Scientist: The target is a ricin B lectin domain-containing protein from Unidentata, or possibly one domain of it.

Target sequence: MYFRIKNRSQEKYLTVAGSLMDGRATSVCLFPQNGKNTQIWHYSHGLIKSKVNDACLDVIGGRDIPGAKVALWAEHGKPRQKWTHNKDGTITSYLSDQLVLDIKGGDYYDKNHIIVNQLNINELTQKWNFEIL

Starting minibinder: SLDEKIAKKLIKKDPISFFGKLSKKQPKLFKKLYVKMAKKNKEEISKKELKKMSPEDIKQEVVADLVEEVEDEDDDEETIKKKALKYAKKLLQ

This is the structural model for those sequences.
Amino acid sequence: MYFRIKNRSQEKYLTVAGSLMDGRATSVCLFPQNGKNTQIWHYSHGLIKSKVNDACLDVIGGRDIPGAKVALWAEHGKPRQKWTHNKDGTITSYLSDQLVLDIKGGDYYDKNHIIVNQLNINELTQKWNFEIL
Amino acid sequence: SLDEKIAKKLIKKDPISFFGKLSKKQPKLFKKLYVKMAKKNKEEISKKELKKMSPEDIKQEVVADLVEEVEDEDDDEETIKKKALKYAKKLLQ
């Protein structure tokens, strides 16, 4: 099952931003819907995988801290690659139940970076929908 | 500098493989590159935090930062590899 990951408050989507580095170190960003597979994902056993290269959404460096970079990386299945999409719209990292997918600096600029951040239940940049294709 | 001779030979084969080998053979140099990237991104990394990171964690951070810094939507993988290595070389000067 394939889906797009849309911010709940803006028409912006989690997007593969870079070239395909054989599933390694491919950047992700916030971007309007572009009709490309770079915005299409699938979920398997906690892993969020890109349709483009099957690389996994990964908390780079494995750091359990606010502001840690999120990018694509080759599958290894460790907690830094595992996520839960919650009913409140947050996407929680398995690294910590207080660590959620967020937009760097809280700014909705195109191509802005994706991070994990401290959970804040009032923060709209932390709320996402999985739009089934 | 980590010998330009060694770097030139490894770069021709595969830039990503080069960073993997460099992180194992010259961990201090790779840590230096990581710290320089963090400063450019206005991030503070303590010595204690850096010591907790495995060589693989540091490799992941450095490669991700280098690619993000140079990537272009229209560039193929080979072009991105070359740009990343050129940028890393400038940071280490």

Colleague: The structures and binding effects here are all computational predictions, with no experimental measurements behind them.

Scientist: Does the binder's I45Y/E77I variant bind more tightly or more loosely than the starting design?

Colleague: More loosely, by prediction. The binder's E77, in helix 6, rests against target L20 and M21, while its loop residue I45 has no lasting contact. The variant cannot be placed reliably, so its contacts are unknown, and either replacement could be responsible.

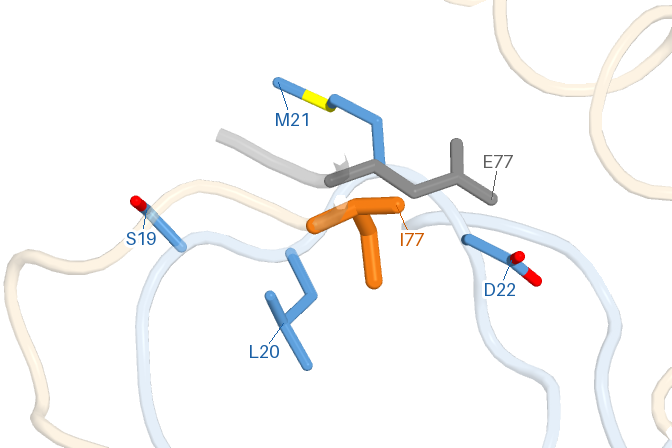
E77I near target L20 and M21, with the old side chain gray, the new one orange and target residues blue. Dashes in these pictures mark polar contacts in a single prediction; the text goes by what most predictions agree on, which may be fewer bonds.

Scientist: Will A38V/E71Q let the binder engage the target more strongly?

Colleague: Yes, more strongly in the model, and it becomes the running best. The binder's loop residue E71 hydrogen-bonds to target S27; Q71 bonds to that residue's backbone and also lies against T26. A neutral amide may suit this uncharged patch. Position 38, in helix 3, stays off the target, but V38 could contribute indirectly.

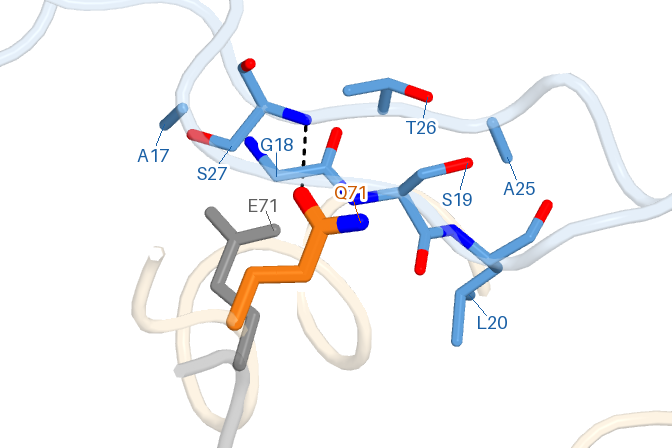
E71Q beside target T26 and S27.

Scientist: Up, down, or flat: binding after E68F?

Colleague: Sharply down, as predicted. The binder's E68, in helix 5, forms a salt bridge with target K69 and a hydrogen bond with H113. Phenylalanine can make neither, which may explain why no convincing complex emerges.

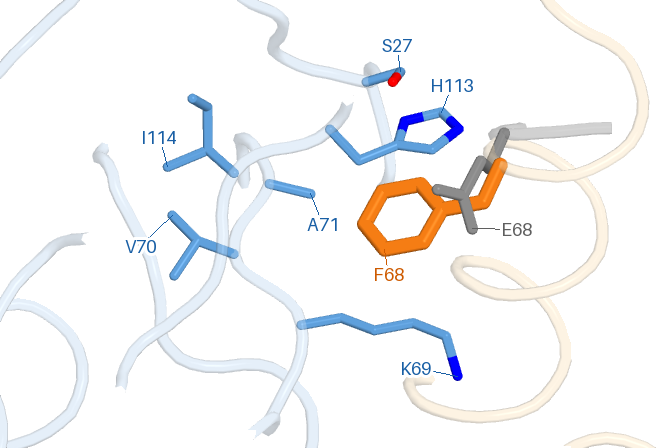
E68F near target K69 and H113.

Scientist: Is E44M/D57N a tighter or looser binder than the running best?

Colleague: Predicted to be much looser, with no dependable placement. The binder's D57, in helix 5, sits against target G61 and pairs with R80. Asparagine keeps the size but loses the charge, a plausible cost. However, the binder's E44 in helix 3, which only grazes target R63, changes too.

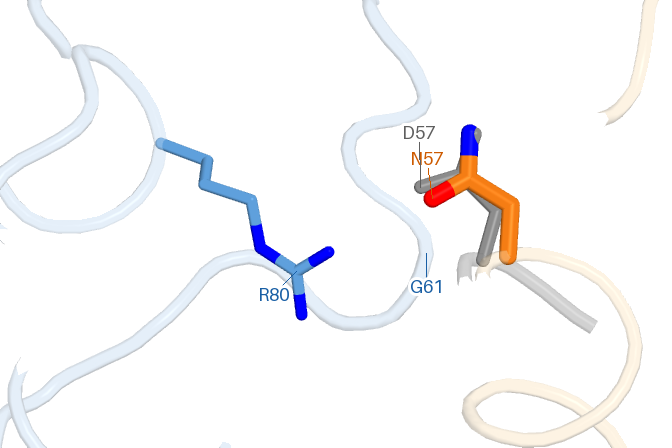
D57N near target G61 and R80.

Scientist: Will D57E/D72K strengthen the interaction?

Colleague: No, the model has it far weaker and cannot settle on an arrangement. E57 keeps the charge that pairs with target R80, but may be too long beside G61. In the binder's loop, D72 pairs with target K111, and K72 would turn that attraction into repulsion. Either could do the damage.

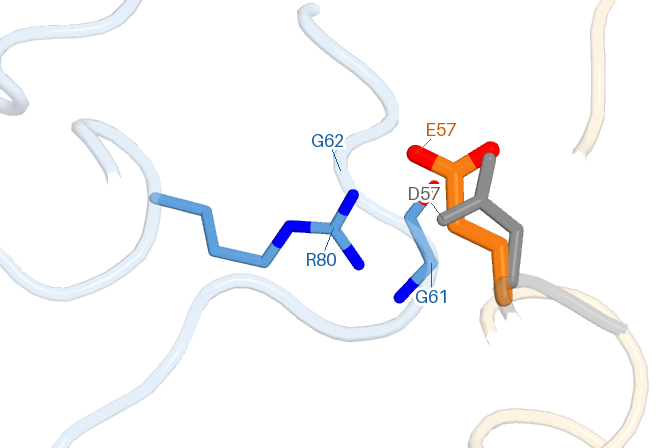
D57E overlaid on the earlier pose, near target G61 and R80.

Scientist: Which way does binding go after K59F?

Colleague: Up, computationally, making this the running best. The binder's K59, in helix 5, only brushes target W73, whereas F59 packs against it. This replacement comes alone, so it earns the credit, probably because an aromatic ring offers tryptophan a broad nonpolar surface.

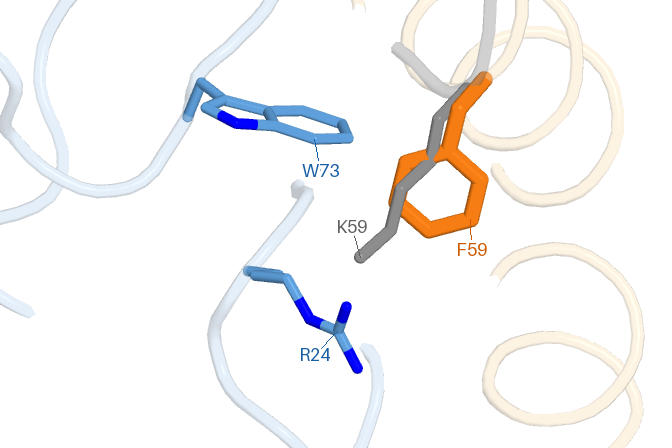
K59F beside target W73 and R24.

Scientist: Does D57E/E68D hold on more tightly or more loosely?

Colleague: Far more loosely, by prediction, and its position is uncertain. Both charges survive, but the binder's acid facing target R80 grows, while the one resting on target H113 shrinks. That suggests reach matters as well as charge at one or both sites.

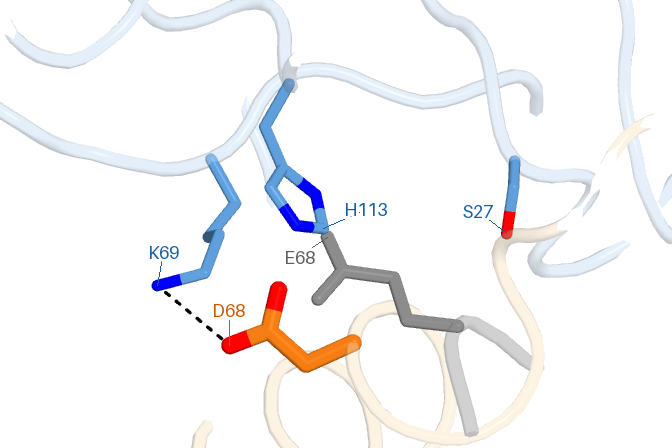
E68D near target K69 and H113.

Scientist: Will D57P/E68K engage the target more strongly?

Colleague: No, much less strongly in the model, with no trustworthy complex. Proline removes the binder's salt bridge to target R80 and may distort helix 5. K68 would put a positive charge near target K69 and H113. Their separate effects are unknown.

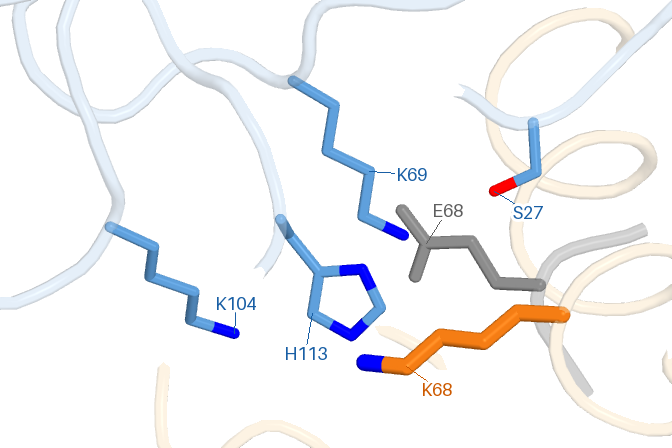
D57P/E68K's replacement at position 68, overlaid on the earlier pose near target K69 and H113.

Scientist: Up, down, or flat after I16D/V67M?

Colleague: Up, by prediction, so both join the running best. In helix 5, the binder's V67 touches target A25, T26 and S27; the longer M67 keeps A25 and reaches M21, plausibly a good nonpolar match. Its loop residue 16 goes from skimming target R24 to skimming D22. Elsewhere, the binder's F18 gains a backbone hydrogen bond to target D22, while its E49 loses a salt bridge to target R63. Neither replacement can take sole credit.

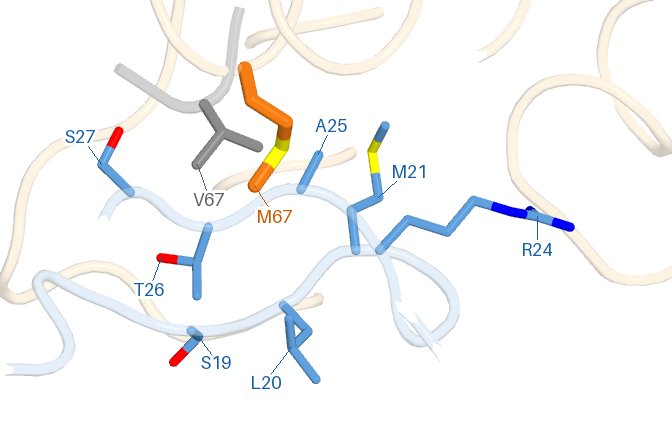
V67M near target M21, A25 and T26.

Scientist: How does F18V/D57Y compare with the running best?

Colleague: It is expected to bind far more loosely, and has no reliable placement. The binder's F18, in helix 2, lies against target M21, and valine offers less surface. Tyrosine at 57 removes the charge facing target R80 and adds bulk beside G61. Both are plausible causes.

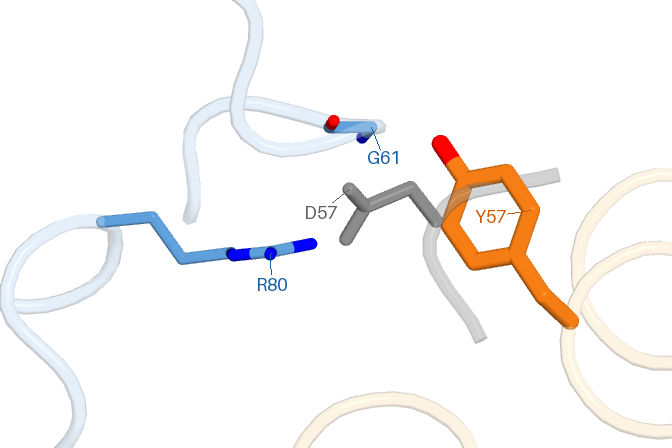
D57Y overlaid on the earlier pose, near target G61 and R80.

Scientist: Will K52M/M53K give a stronger grip?

Colleague: No, a far weaker predicted grip, in no definite orientation. The binder's K52, in helix 4, pairs with target D64, and the neighbouring loop residue M53 leans on target R63. The swap probably mismatches both, taking a positive charge away from the acid and setting one beside the arginine.

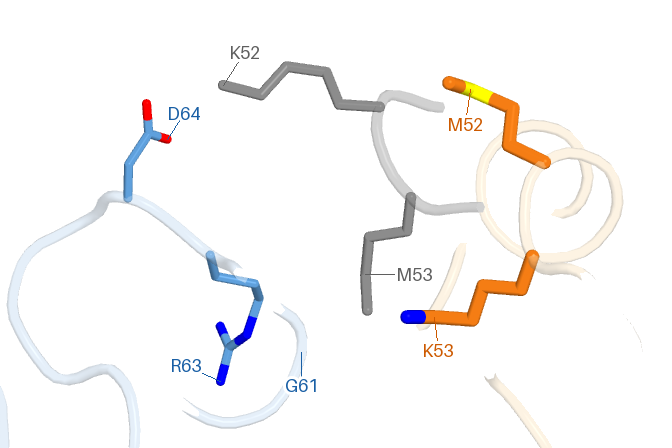
K52M/M53K overlaid on the earlier pose, near target R63 and D64.

Scientist: Where does A64K/E77M take binding?

Colleague: Steeply down in the model, which finds no credible fit. The binder's A64, in helix 5, nestles against target I60, where lysine may have no room. Its E77 touches target M21 and hydrogen-bonds to the D22 backbone. Methionine would remove a repulsion with D22, but lose that bond too. The two replacements cannot be judged separately.

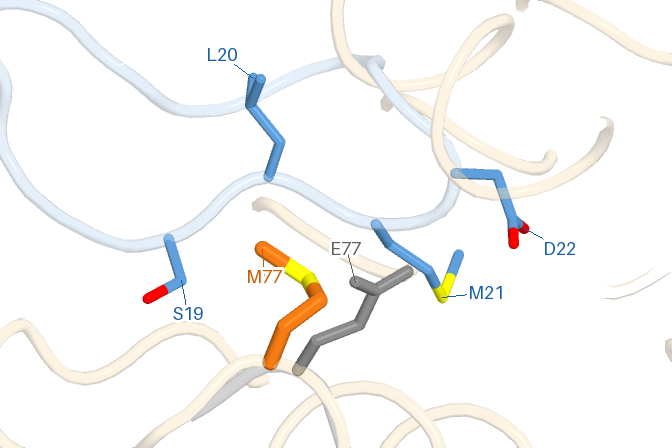
E77M overlaid on the earlier pose, near target M21 and D22.

Scientist: Tighter or looser with A7F/K81E?

Colleague: Tighter, by prediction, and it becomes the running best. In helix 6, the binder's E81 keeps K81's contact with target M21 but gives up its salt bridge to D22. Position 7, in helix 1, stays off the target. These local contacts don't explain the gain. A shift in fit might, since the binder's Q71 regains target T26 and S27, and its D72 pairs again with target K111.

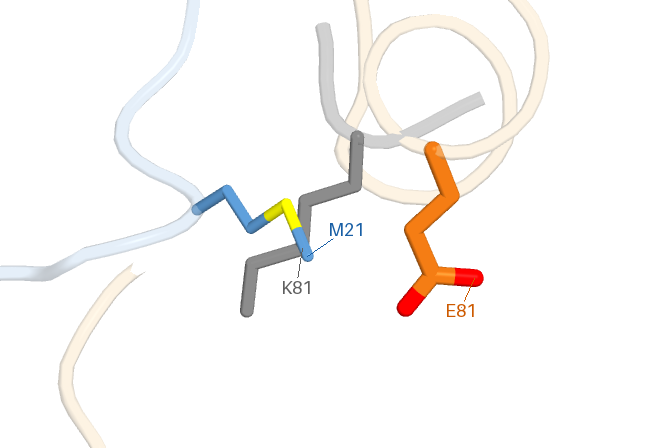
K81E beside target M21, with the old binder overlaid on the new pose.

Scientist: Will L2K/D14E make it bind more strongly?

Colleague: No, about as strongly in the model, so neither is kept. The binder's loop residue D14 pairs with target R24, and E14 preserves that salt bridge while adding some packing. This site seems to accept either acid. Position 2, in helix 1, has no lasting contact either way.

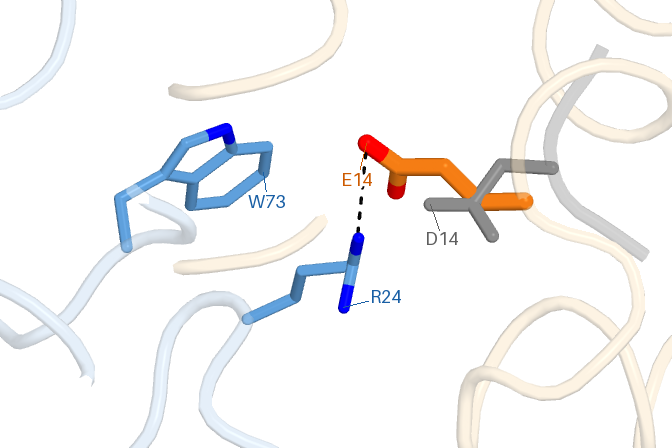
D14E beside target R24.

Scientist: Up, down, or flat for N41D?

Colleague: Far down, by prediction, although binder position 41, in helix 3, holds no contact with the target before or after. The binder's F18, I45 and E49 lose contacts with target D22, R63 and I65, respectively. The new charge may disturb the binder's own shape, but the cause is unclear.

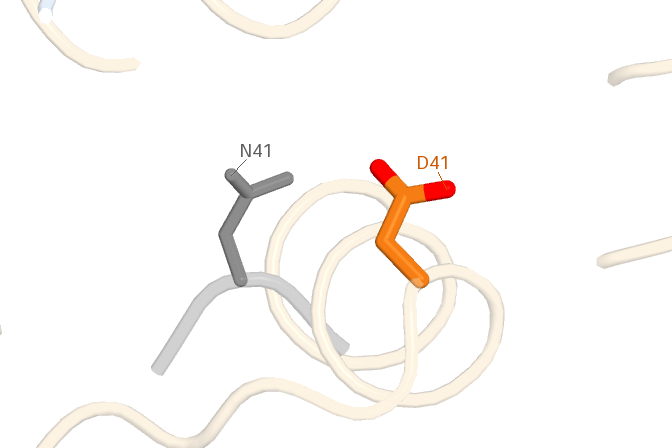
N41D, with the old binder overlaid on the new pose and no target residue close enough to draw.

Scientist: Does D14E/N41D bind more tightly or more loosely than the running best?

Colleague: Much more loosely, as modelled. The binder's E14 again pairs with target R24 and D41 stays off the target, while the binder's I45 loses target R63 and its D74 loses target K36. D41 is the likely cause, since it suffices alone.

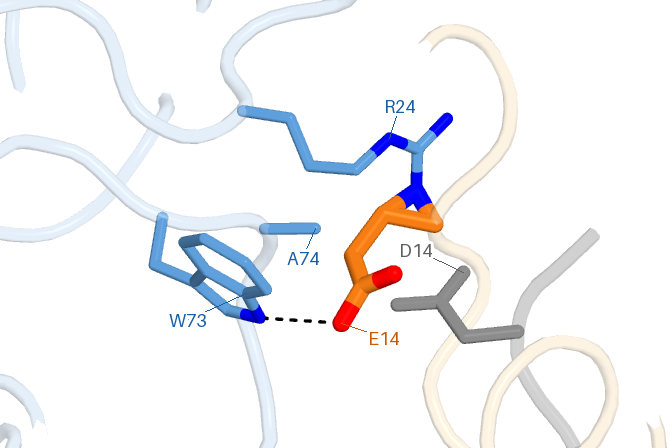
D14E near target R24, with the old binder overlaid on the new pose.

Scientist: Will P15K improve the hold?

Colleague: No, predicted binding is about the same, and it isn't kept. Neither proline nor lysine at this binder loop position stays in touch with the target, which may explain the tolerance.

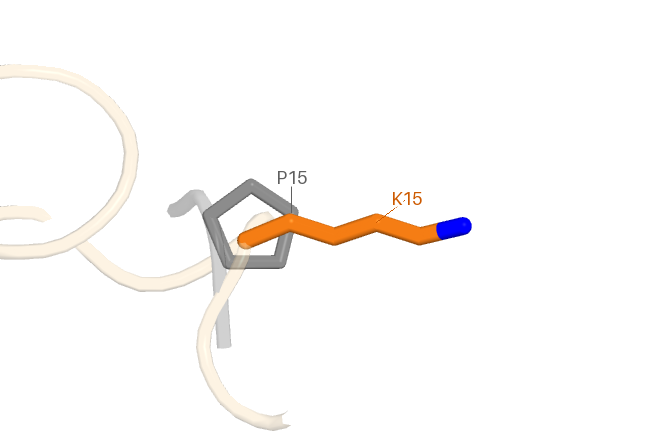
P15K, with no target residue close enough to draw.

Scientist: What happens to binding after K52F?

Colleague: It falls steeply in the prediction, leaving the binder's placement in doubt. Phenylalanine cannot reproduce K52's salt bridge to target D64. As a lone replacement, this strengthens the case for a positive charge there.

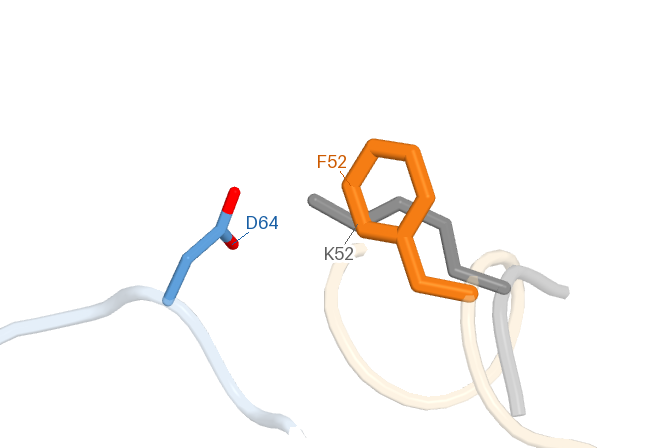
K52F overlaid on the earlier pose, near target D64.

Scientist: Is P15K/L66Y tighter or looser?

Colleague: Neither; it is predicted to bind about as well, so the running best stands. Binder positions 15 and 66, the latter in helix 5, have no lasting target contact before or after, and the shifts elsewhere bring no net gain.

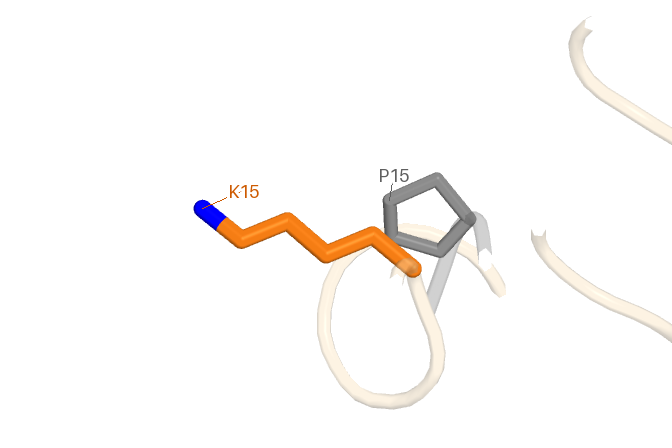
P15K, again with no target residue near enough to show.

Scientist: Which design is best overall?

Colleague: The one carrying A7F/I16D/A38V/K59F/V67M/E71Q/K81E, predicted to bind far better than the start, with a confidently modelled interface.

Final sequence: SLDEKIFKKLIKKDPDSFFGKLSKKQPKLFKKLYVKMVKKNKEEISKKELKKMSPEDIFQEVVADLMEEVQDEDDDEETIEKKALKYAKKLLQ

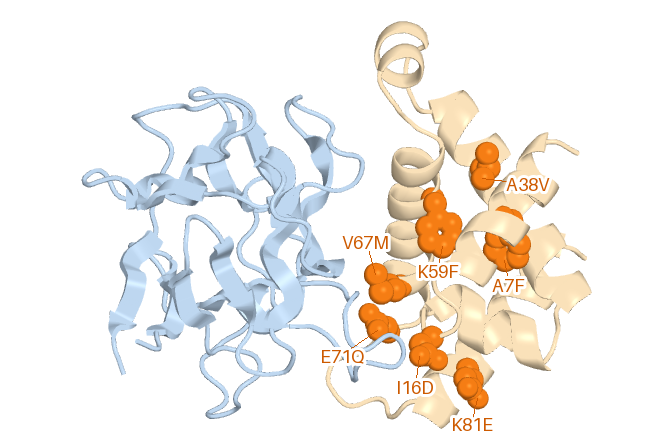
The final complex, with the target pale blue, the binder pale orange and the changed side chains as orange spheres.

Scientist: What does this target want from a binder?

Colleague: The predictions favor a central helix of well-fitted acids and nonpolar residues. On the binder, that means D57 facing target R80, E61 facing R63, D65 facing K69, and E68 against K69 and H113. Its Q60 hydrogen-bonds to target D58 and R80, and small A64 fits against target I60. The binder's Q60, E61 and D65 are never varied, so their case rests on contacts alone.

Around that helix, the predictions favor positive K52 opposite target D64, acids at 14 and 72 opposite target R24 and K111, and neutral Q71 by target T26 and S27. They also favor nonpolar bulk, with F18 on target M21, M67 by target A25, and F59, though its contact with target W73 is no longer steady in the final model.

They disfavor phenylalanine at binder positions 52 and 68, and aspartate at 41, even though it lies off the interface. Every variant that replaces D57 or E68 fares far worse, even with the charge preserved, although D57 never changes alone.